User: Let's work through a nanobody against a MoaF-like domain-containing protein from Bacteroidota, one mutation trial at a time. These are the sequences.
Target: MKNSLTGKTFLADLGAFKSELFFESENSLVFKIVDGGGPGEQGHTEKVQITISQVRPQVYMVAWKEATGATVTHIEDHENGILYSNATLPDGSFYPMKGTIRIL
Starting nanobody: QVQLVESGGGLVQAGGSLRLSCGASGTISGILKTGWYRQASGKQRELVASILFYGYTKYADSVKGRFTISRDNAKNTVYLQMNSLKPEDTAVYYCKATILQGDEFVDYWGQGTQVTVSS

Predicted structure:
Amino acid sequence: MKNSLTGKTFLADLGAFKSELFFESENSLVFKIVDGGGPGEQGHTEKVQITISQVRPQVYMVAWKEATGATVTHIEDHENGILYSNATLPDGSFYPMKGTIRIL
Amino acid sequence: QVQLVESGGGLVQAGGSLRLSCGASGTISGILKTGWYRQASGKQRELVASILFYGYTKYADSVKGRFTISRDNAKNTVYLQMNSLKPEDTAVYYCKATILQGDEFVDYWGQGTQVTVSS
């Protein structure tokens, strides 16, 4: 393994919604939007090409563009279980979010 | 700070349609999620439909195919189009929004609007 995230799945909990993050390779991620509601109602799943930088041990910056044109940048502090997620939609609206991240 | 105002409720015959609106006013940095909930007399409040800032929607099984949630970001307004209404849809309908304020998410509820479906 070339970094500690590859091959693992994480739960990102941003409060109003959750996302499962599967780091398929060093440059690809499959995410699934998971709502705390019932099963089968959520489930937008998308494979994205990621840029990943190790900021320091167990802390990564992960960035990608989604098929819609939305962009996402994460700061993932896997040591302390803290997630910052900035999402910018194609219309320019901006959602700076903070939550938690843990391995599944 | 933030106020949610529902409108569009009323009395309608079974098979009819109504459109509810939930307008948000005040100092708003971003609306992460908006949902419609309903509470029939003597029942617990239940989720009817929700929409995320991404545009992804979720519906209760009892309303799928009949209700549609949508939003107008320019007006900070979310709509619930209710078609093919049944007497069992009779309830007070509430809007809930999760709104970014500073670096925290805060939930707000509207006062509710009555929907009555007569047979």
How does the starting design sit on the target?

Model: One caution first: nothing here was measured in an experiment; the structures and the effects on binding are all computational predictions. Residue numbers simply count along each chain.

In the model, all three CDRs take part. In CDR1, the binder's Leu32 rests on target residues Ala16 and Phe17, while Lys33 forms a salt bridge with Asp35 and hydrogen-bonds to the backbone of Ala16. In CDR2, Leu52 covers Phe17, Phe53 sits among Phe17, Ala87, Leu89, Tyr95 and Met97, Tyr56 lies against Ile33 and hydrogen-bonds to His44, and Lys58 lies against Asp35. In CDR3, Thr98 meets Ala16, Leu100 meets Pro96, and Phe105 meets Met97.

User: Start with Lys58→Asn, at the end of CDR2. What happens when that positive charge goes?

Model: Very little: predicted binding is about the same, so the starting design remains the best design so far. Lys58 lies along the target's Asp35, and Asn58 hardly reaches it. Elsewhere, the binder's Tyr54 now contacts Glu66 and Tyr56 hydrogen-bonds to it, which may offset the loss.

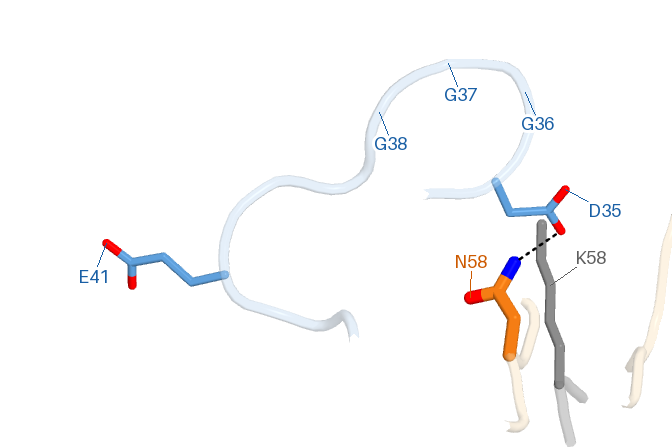
Lys58→Asn, with the old side chain in gray, the new one in orange and target residues including Asp35 and Glu41 in blue. Each close-up shows one of several predicted models, with close polar atoms joined by dashes; a bond that most other predictions lack is treated as absent in the text.

User: Next, two mutations together: Phe53→Leu in CDR2 + Leu100→Val in CDR3. Both stay nonpolar but get smaller.

Model: The pair is predicted to weaken binding, and it is not kept. Phe53 touches five target residues in the best design so far, and Leu100 rests on Pro96. With both trimmed, the model no longer places either side chain reliably. Lost nonpolar surface is a likely reason, but the trial cannot say which mutation matters more.

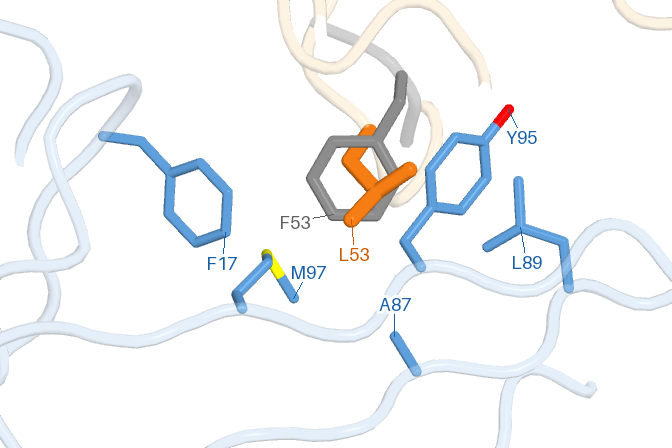
Phe53→Leu, shown with the target's Phe17, Ala87, Leu89, Tyr95 and Met97.

User: What about Leu52→Phe, which puts a larger, aromatic side chain over the target's Phe17?

Model: The modelled interface deteriorates, so Leu52 stays. Leucine covers Phe17 in the best design so far, whereas the prediction finds no dependable position for Phe52. The ring may simply be too bulky here, and this time only one residue changes.

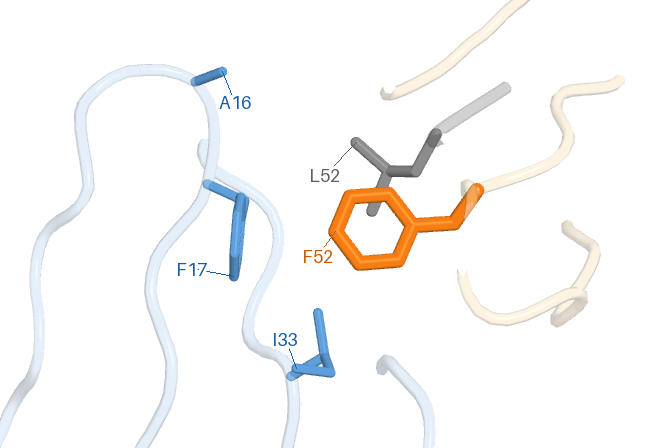
Leu52→Phe, shown with the target's Ala16, Phe17 and Ile33.

User: Now Gly30→Tyr in CDR1 + Thr98→Ile in CDR3. Gly30 has no side chain of its own to offer.

Model: This trial is predicted to bind about as well as the best design so far, which stays in place. Gly30 hardly meets Tyr95, while Tyr30 spreads over the target's Phe94, Tyr95 and Pro96. Ile98 keeps Thr98's contact with Ala16, and the binder's Leu32 gains Tyr95. The added contacts bring no predicted gain, and the contacts alone don't show why.

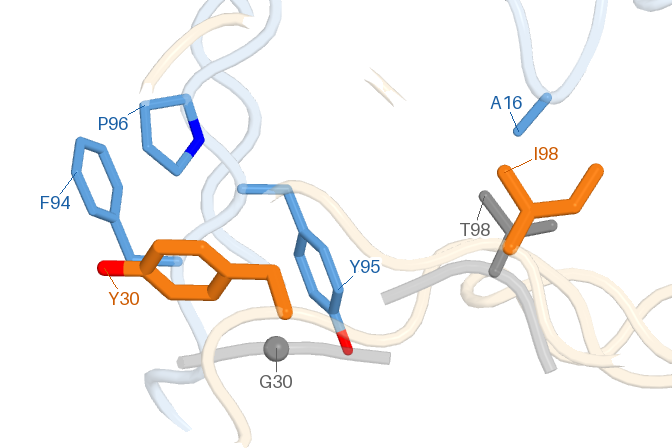
Gly30→Tyr + Thr98→Ile, shown with the target's Ala16, Phe94, Tyr95 and Pro96.

User: Staying at position 98, what does Thr98→Trp do on its own?

Model: It is predicted to strengthen binding by a large margin, and Trp98 is carried forward in a new best design so far. Both Thr98 and Trp98 touch the target's Ala16, so the direct contact is not new. Around it, Leu32 and Leu100 gain Tyr95 and Ser50 hydrogen-bonds to Asp35, while Phe105 leaves Met97. The larger aromatic surface may help settle the neighboring contacts.

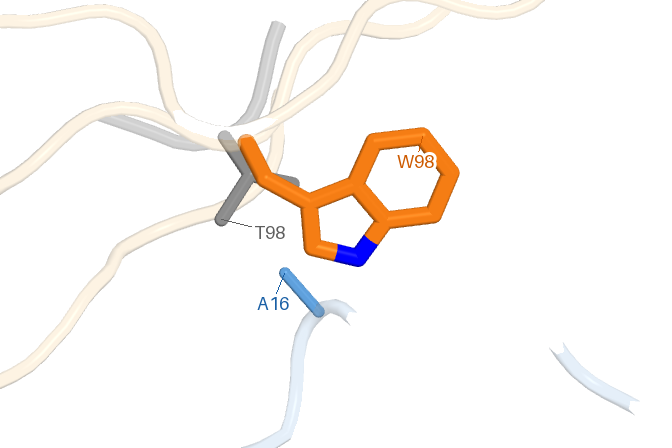
Thr98→Trp, shown with the target's Ala16.

User: On that design, try Leu52→Tyr + Tyr56→Thr, both in CDR2.

Model: Predicted binding is far worse, and the pair is dropped. Leu52 covers Phe17, and Tyr56 lies on Ile33 and hydrogen-bonds to His44. The model holds neither replacement in a trustworthy position. Threonine is much smaller than tyrosine and has no ring, which may cost contact at position 56, but the two effects can't be separated.

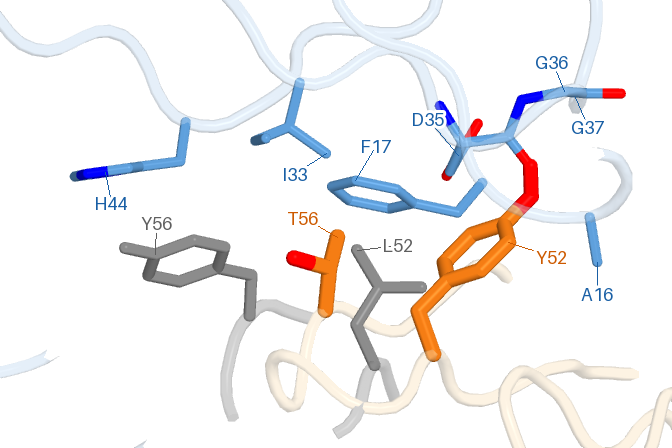
Leu52→Tyr + Tyr56→Thr, shown with target residues including Phe17, Ile33, Asp35 and His44.

User: A triple next: Leu32→Gln in CDR1 + Ser50→Tyr + Leu52→Met, the last two in CDR2.

Model: The modelled interface deteriorates badly, so none of the three is kept. Leu32 touches Ala16, Tyr95 and Met97 in the best design so far; Gln32 instead hydrogen-bonds to the backbones of Leu14 and Ala16 and lies on Ala16 and Phe17. Tyr50 gives up Ser50's hydrogen bond to Asp35 for contact with Gly36, while Met52 still covers Phe17. Asp103 gains a salt bridge with Lys98, but Phe53 loses Ala87 and Leu100 loses Tyr95. The whole binder shifts, so no single mutation can be blamed.

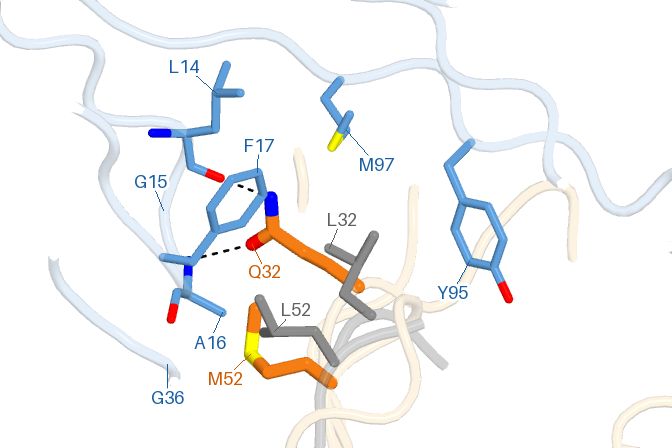
Leu32→Gln + Leu52→Met, shown with target residues including Leu14, Ala16, Phe17, Tyr95 and Met97.

User: Another triple: Ser50→Pro + Leu52→Ile in CDR2, + Leu100→Asn in CDR3.

Model: It is predicted to bind worse, and the best design so far is unchanged. Ile52 still covers Phe17, and Asn100 trades contact with Tyr95 and Pro96 for a hydrogen bond to the backbone of Pro96. Pro50, however, hardly meets Asp35, and Lys33 loses both its salt bridge with Asp35 and its hydrogen bond to Ala16. Proline's side chain cannot form the hydrogen bond that serine's does, which may contribute. New contacts from Tyr54 to Glu66 don't make up the difference.

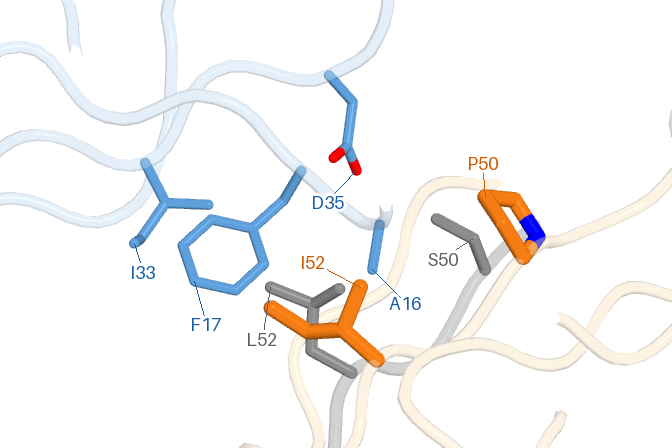
Ser50→Pro + Leu52→Ile, shown with the target's Ala16, Phe17, Ile33 and Asp35.

User: What if only CDR3 changes, with Leu100→Tyr?

Model: Alone, this mutation is predicted to weaken binding, so Leu100 stays for now. Leucine rests on Tyr95 and Pro96; Tyr100 moves to Met97 and Lys98 and hydrogen-bonds to the backbones of Leu14 and Lys98. Asp103 also gains a salt bridge with Lys98, but Ser50 loses its hydrogen bond to Asp35. With contacts both won and lost, the list doesn't clearly explain the result.

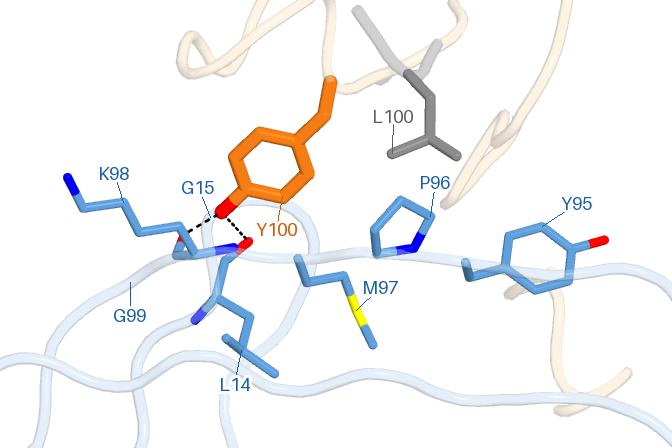
Leu100→Tyr, shown with target residues including Leu14, Tyr95, Pro96, Met97 and Lys98.

User: Then Phe53→Arg in CDR2 + Trp98→Tyr + Phe105→Tyr in CDR3.

Model: Predicted binding drops sharply, and all three are rejected. In the best design so far, Phe53 sits among Phe17, Ala87, Leu89, Tyr95 and Met97, Trp98 touches Ala16, and Phe105 touches Gly15. None of the replacements is placed with confidence. A charged arginine probably suits that mostly nonpolar patch poorly, though the other two mutations may share the blame.

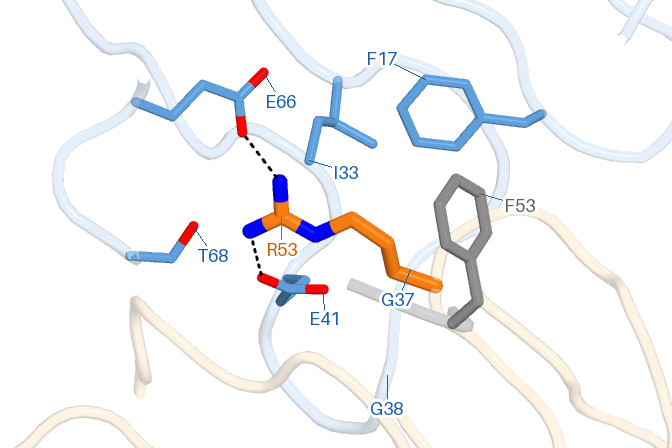
Phe53→Arg, shown with target residues including Phe17, Ile33, Glu41 and Glu66.

User: Back to CDR1, with a single mutation: Leu32→Asn.

Model: This one is predicted to bind far worse, and Leu32 is retained. Leucine touches Ala16, Tyr95 and Met97, while Asn32 hardly contacts any of them. Leu100 also loses Tyr95. Asparagine is smaller and polar, a likely handicap where leucine makes nonpolar contact, and here no other mutation clouds the comparison.

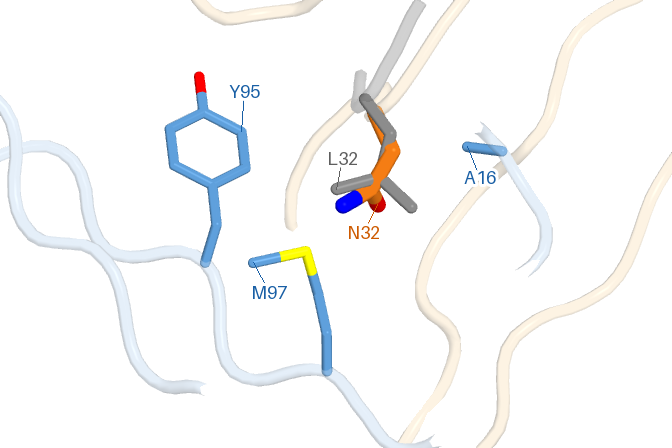
Leu32→Asn, shown with the target's Ala16, Tyr95 and Met97.

User: Now Tyr56→Phe in CDR2 + Leu100→Tyr + Phe105→Asn in CDR3. Position 100 gets its tyrosine again, in different company.

Model: The modelled interface improves, and all three mutations are carried into the new best design so far. Phe56 stays on Ile33 and His44 but gives up the hydrogen bond to His44. Tyr100 lies on Pro96, Met97 and Lys98. Asn105 leaves Gly15 and hydrogen-bonds to the backbone of Lys98, something phenylalanine's side chain cannot do. Asp103 forms a salt bridge with Lys98, and Tyr54 hydrogen-bonds to Glu66. Since Leu100→Tyr alone looked worse, the gain seems to depend on the combination or on its other members.

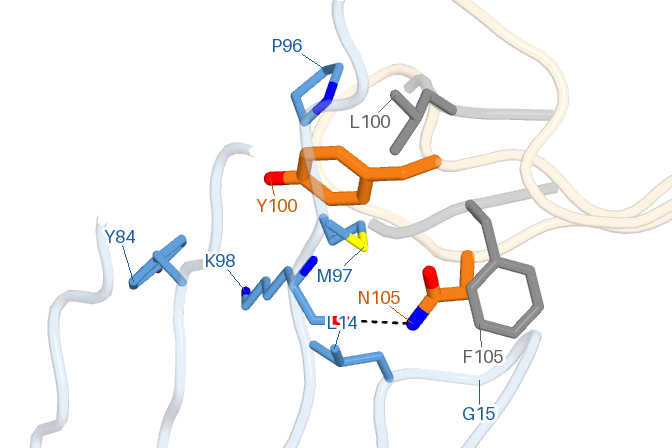
Leu100→Tyr + Phe105→Asn, with the old binder laid onto the new pose and target residues including Leu14, Pro96, Met97 and Lys98.

User: On that design, take Lys33→Tyr in CDR1 + Asn105→Ser in CDR3.

Model: Binding is predicted to be much weaker, and neither mutation is kept. Lys33 has a salt bridge with Asp35 and a hydrogen bond to the backbone of Ala16; Tyr33 hardly touches Ala16. Ser105 makes no lasting contact with the target, losing Asn105's hydrogen bond to Lys98. Removing the positive charge beside Asp35 may matter, but this pair can't divide the damage.

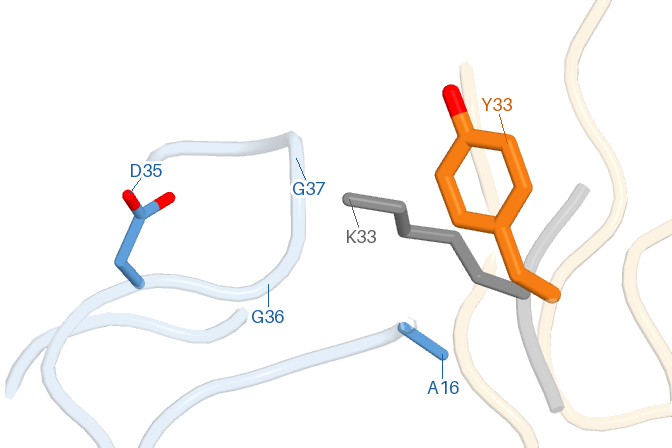
Lys33→Tyr, shown with the target's Ala16, Asp35, Gly36 and Gly37.

User: And Lys33→Leu, by itself?

Model: The prediction is again far worse, so Lys33 stays in the best design so far. Leu33 still rests on Ala16, but the salt bridge with Asp35 and the hydrogen bond to Ala16's backbone are gone. Leucine's side chain has neither the charge nor the polarity for them, which probably explains much of the loss.

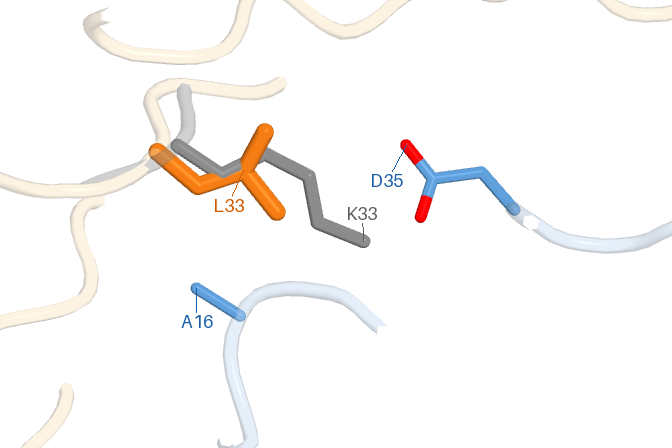
Lys33→Leu, shown with the target's Ala16 and Asp35.

User: What does Asn105→Leu do, also alone?

Model: It is predicted to weaken binding greatly, and Asn105 is kept. Leu105 finds new contacts on Gly15 and Ala16 but gives up the hydrogen bond to the backbone of Lys98. A nonpolar side chain can't replace that bond, a plausible reason for the drop.

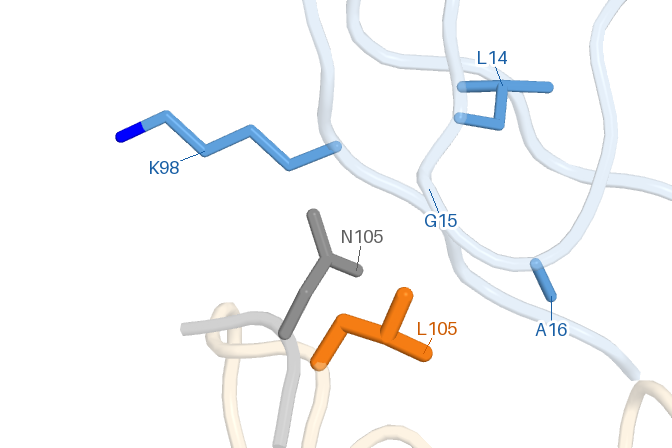
Asn105→Leu, shown with the target's Leu14, Gly15, Ala16 and Lys98.

User: Next, Leu32→Ile in CDR1 + Trp98→Asn in CDR3. The first is a subtle change of shape, the second a large change in size and polarity.

Model: Together they are predicted to strengthen binding, and both go into the new best design so far. Ile32 rests on Phe17 and Met97 in place of leucine's Ala16, Tyr95 and Met97, and Asn98 keeps tryptophan's contact with Ala16. Asn105 adds a hydrogen bond to the backbone of Leu14, and Asn73, in the framework, reaches Ser93. Ile32 keeps the site nonpolar, which may help, but the trial doesn't show which mutation brings the gain.

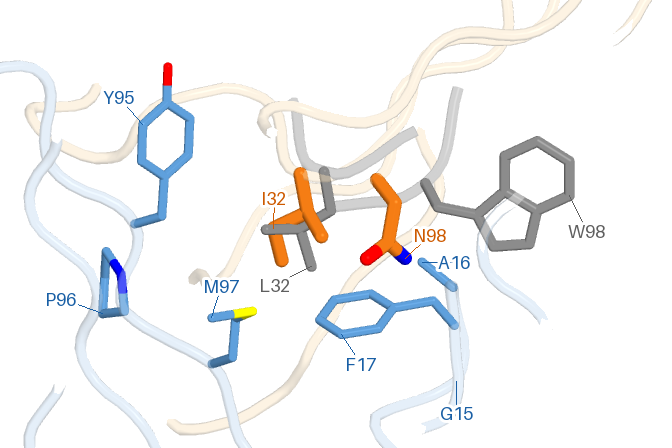
Leu32→Ile + Trp98→Asn, shown with target residues including Ala16, Phe17, Tyr95 and Met97.

User: Try Phe53→Leu + Phe56→Leu in CDR2, + Tyr100→Ala in CDR3.

Model: The interface is predicted to be far worse, and the three are discarded. Leu53 keeps only Tyr95 of Phe53's five neighbors, Leu56 hardly reaches Ile33 or His44, and Ala100 keeps Pro96 but loses Met97 and Lys98. Lys33 also loses its hydrogen bond to Ala16. Replacing three aromatic side chains with smaller ones probably costs too much contact, though the shares are unknown.

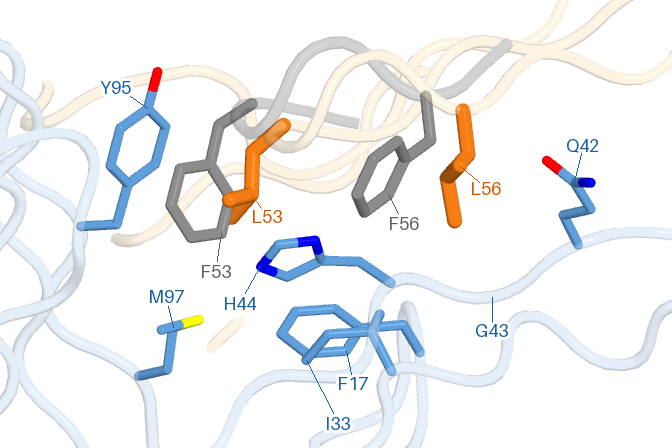
Phe53→Leu + Phe56→Leu, shown with target residues including Phe17, Ile33, His44, Tyr95 and Met97.

User: Which design stands at the end, and what does this target want from a binder?

Model: The overall best is the design that gained Ile32 and Asn98, on top of Phe56, Tyr100 and Asn105. It is predicted to bind far better than the start.
Final design: QVQLVESGGGLVQAGGSLRLSCGASGTISGIIKTGWYRQASGKQRELVASILFYGFTKYADSVKGRFTISRDNAKNTVYLQMNSLKPEDTAVYYCKANIYQGDENVDYWGQGTQVTVSS

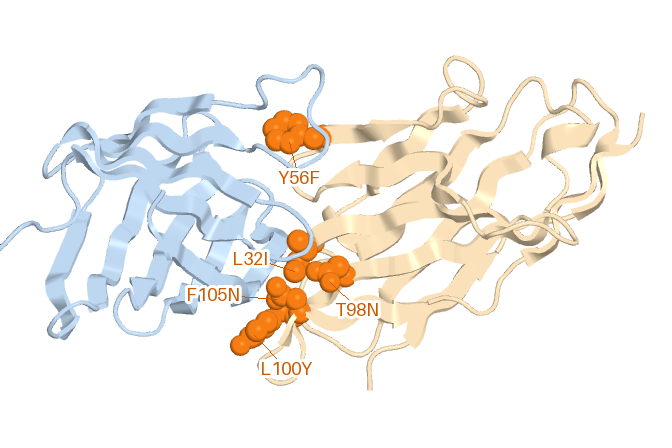
The whole final complex, with the target in pale blue, the binder in pale orange and the side chains that differ from the start as orange spheres.

The predictions favor a nonpolar center with polar anchors around it. At position 32, they favor leucine or isoleucine near Phe17 and Met97; asparagine alone is far worse. Position 52 favors leucine over Phe17, since phenylalanine alone is worse and other replacements appear only in losing combinations. Phe53 fills the patch formed by Phe17, Ala87, Leu89, Tyr95 and Met97. Leucine and arginine fare badly there, but never as lone mutations. An aromatic side chain at 56 suits Ile33 and His44, with the same reservation.

Among the anchors, Lys33 is the clearest: it bonds to the backbone of Ala16, and losing its charge to leucine is costly. Asn105 bonds to the backbones of Leu14 and Lys98, and leucine there is also costly. Asp103 pairs with Lys98, though it is never tested directly.

Other positions depend on context. Tyr100 looks worse alone but belongs to a winning combination. At 98, tryptophan helps greatly by itself, yet asparagine is accepted alongside Ile32. Position 58 tolerates asparagine with little change.

What the predictions advise against is a polar side chain at 32, a bulky ring at 52, or a nonpolar replacement for Lys33 or Asn105. They also warn against counting contacts as success: Tyr30 gains several, with no predicted benefit.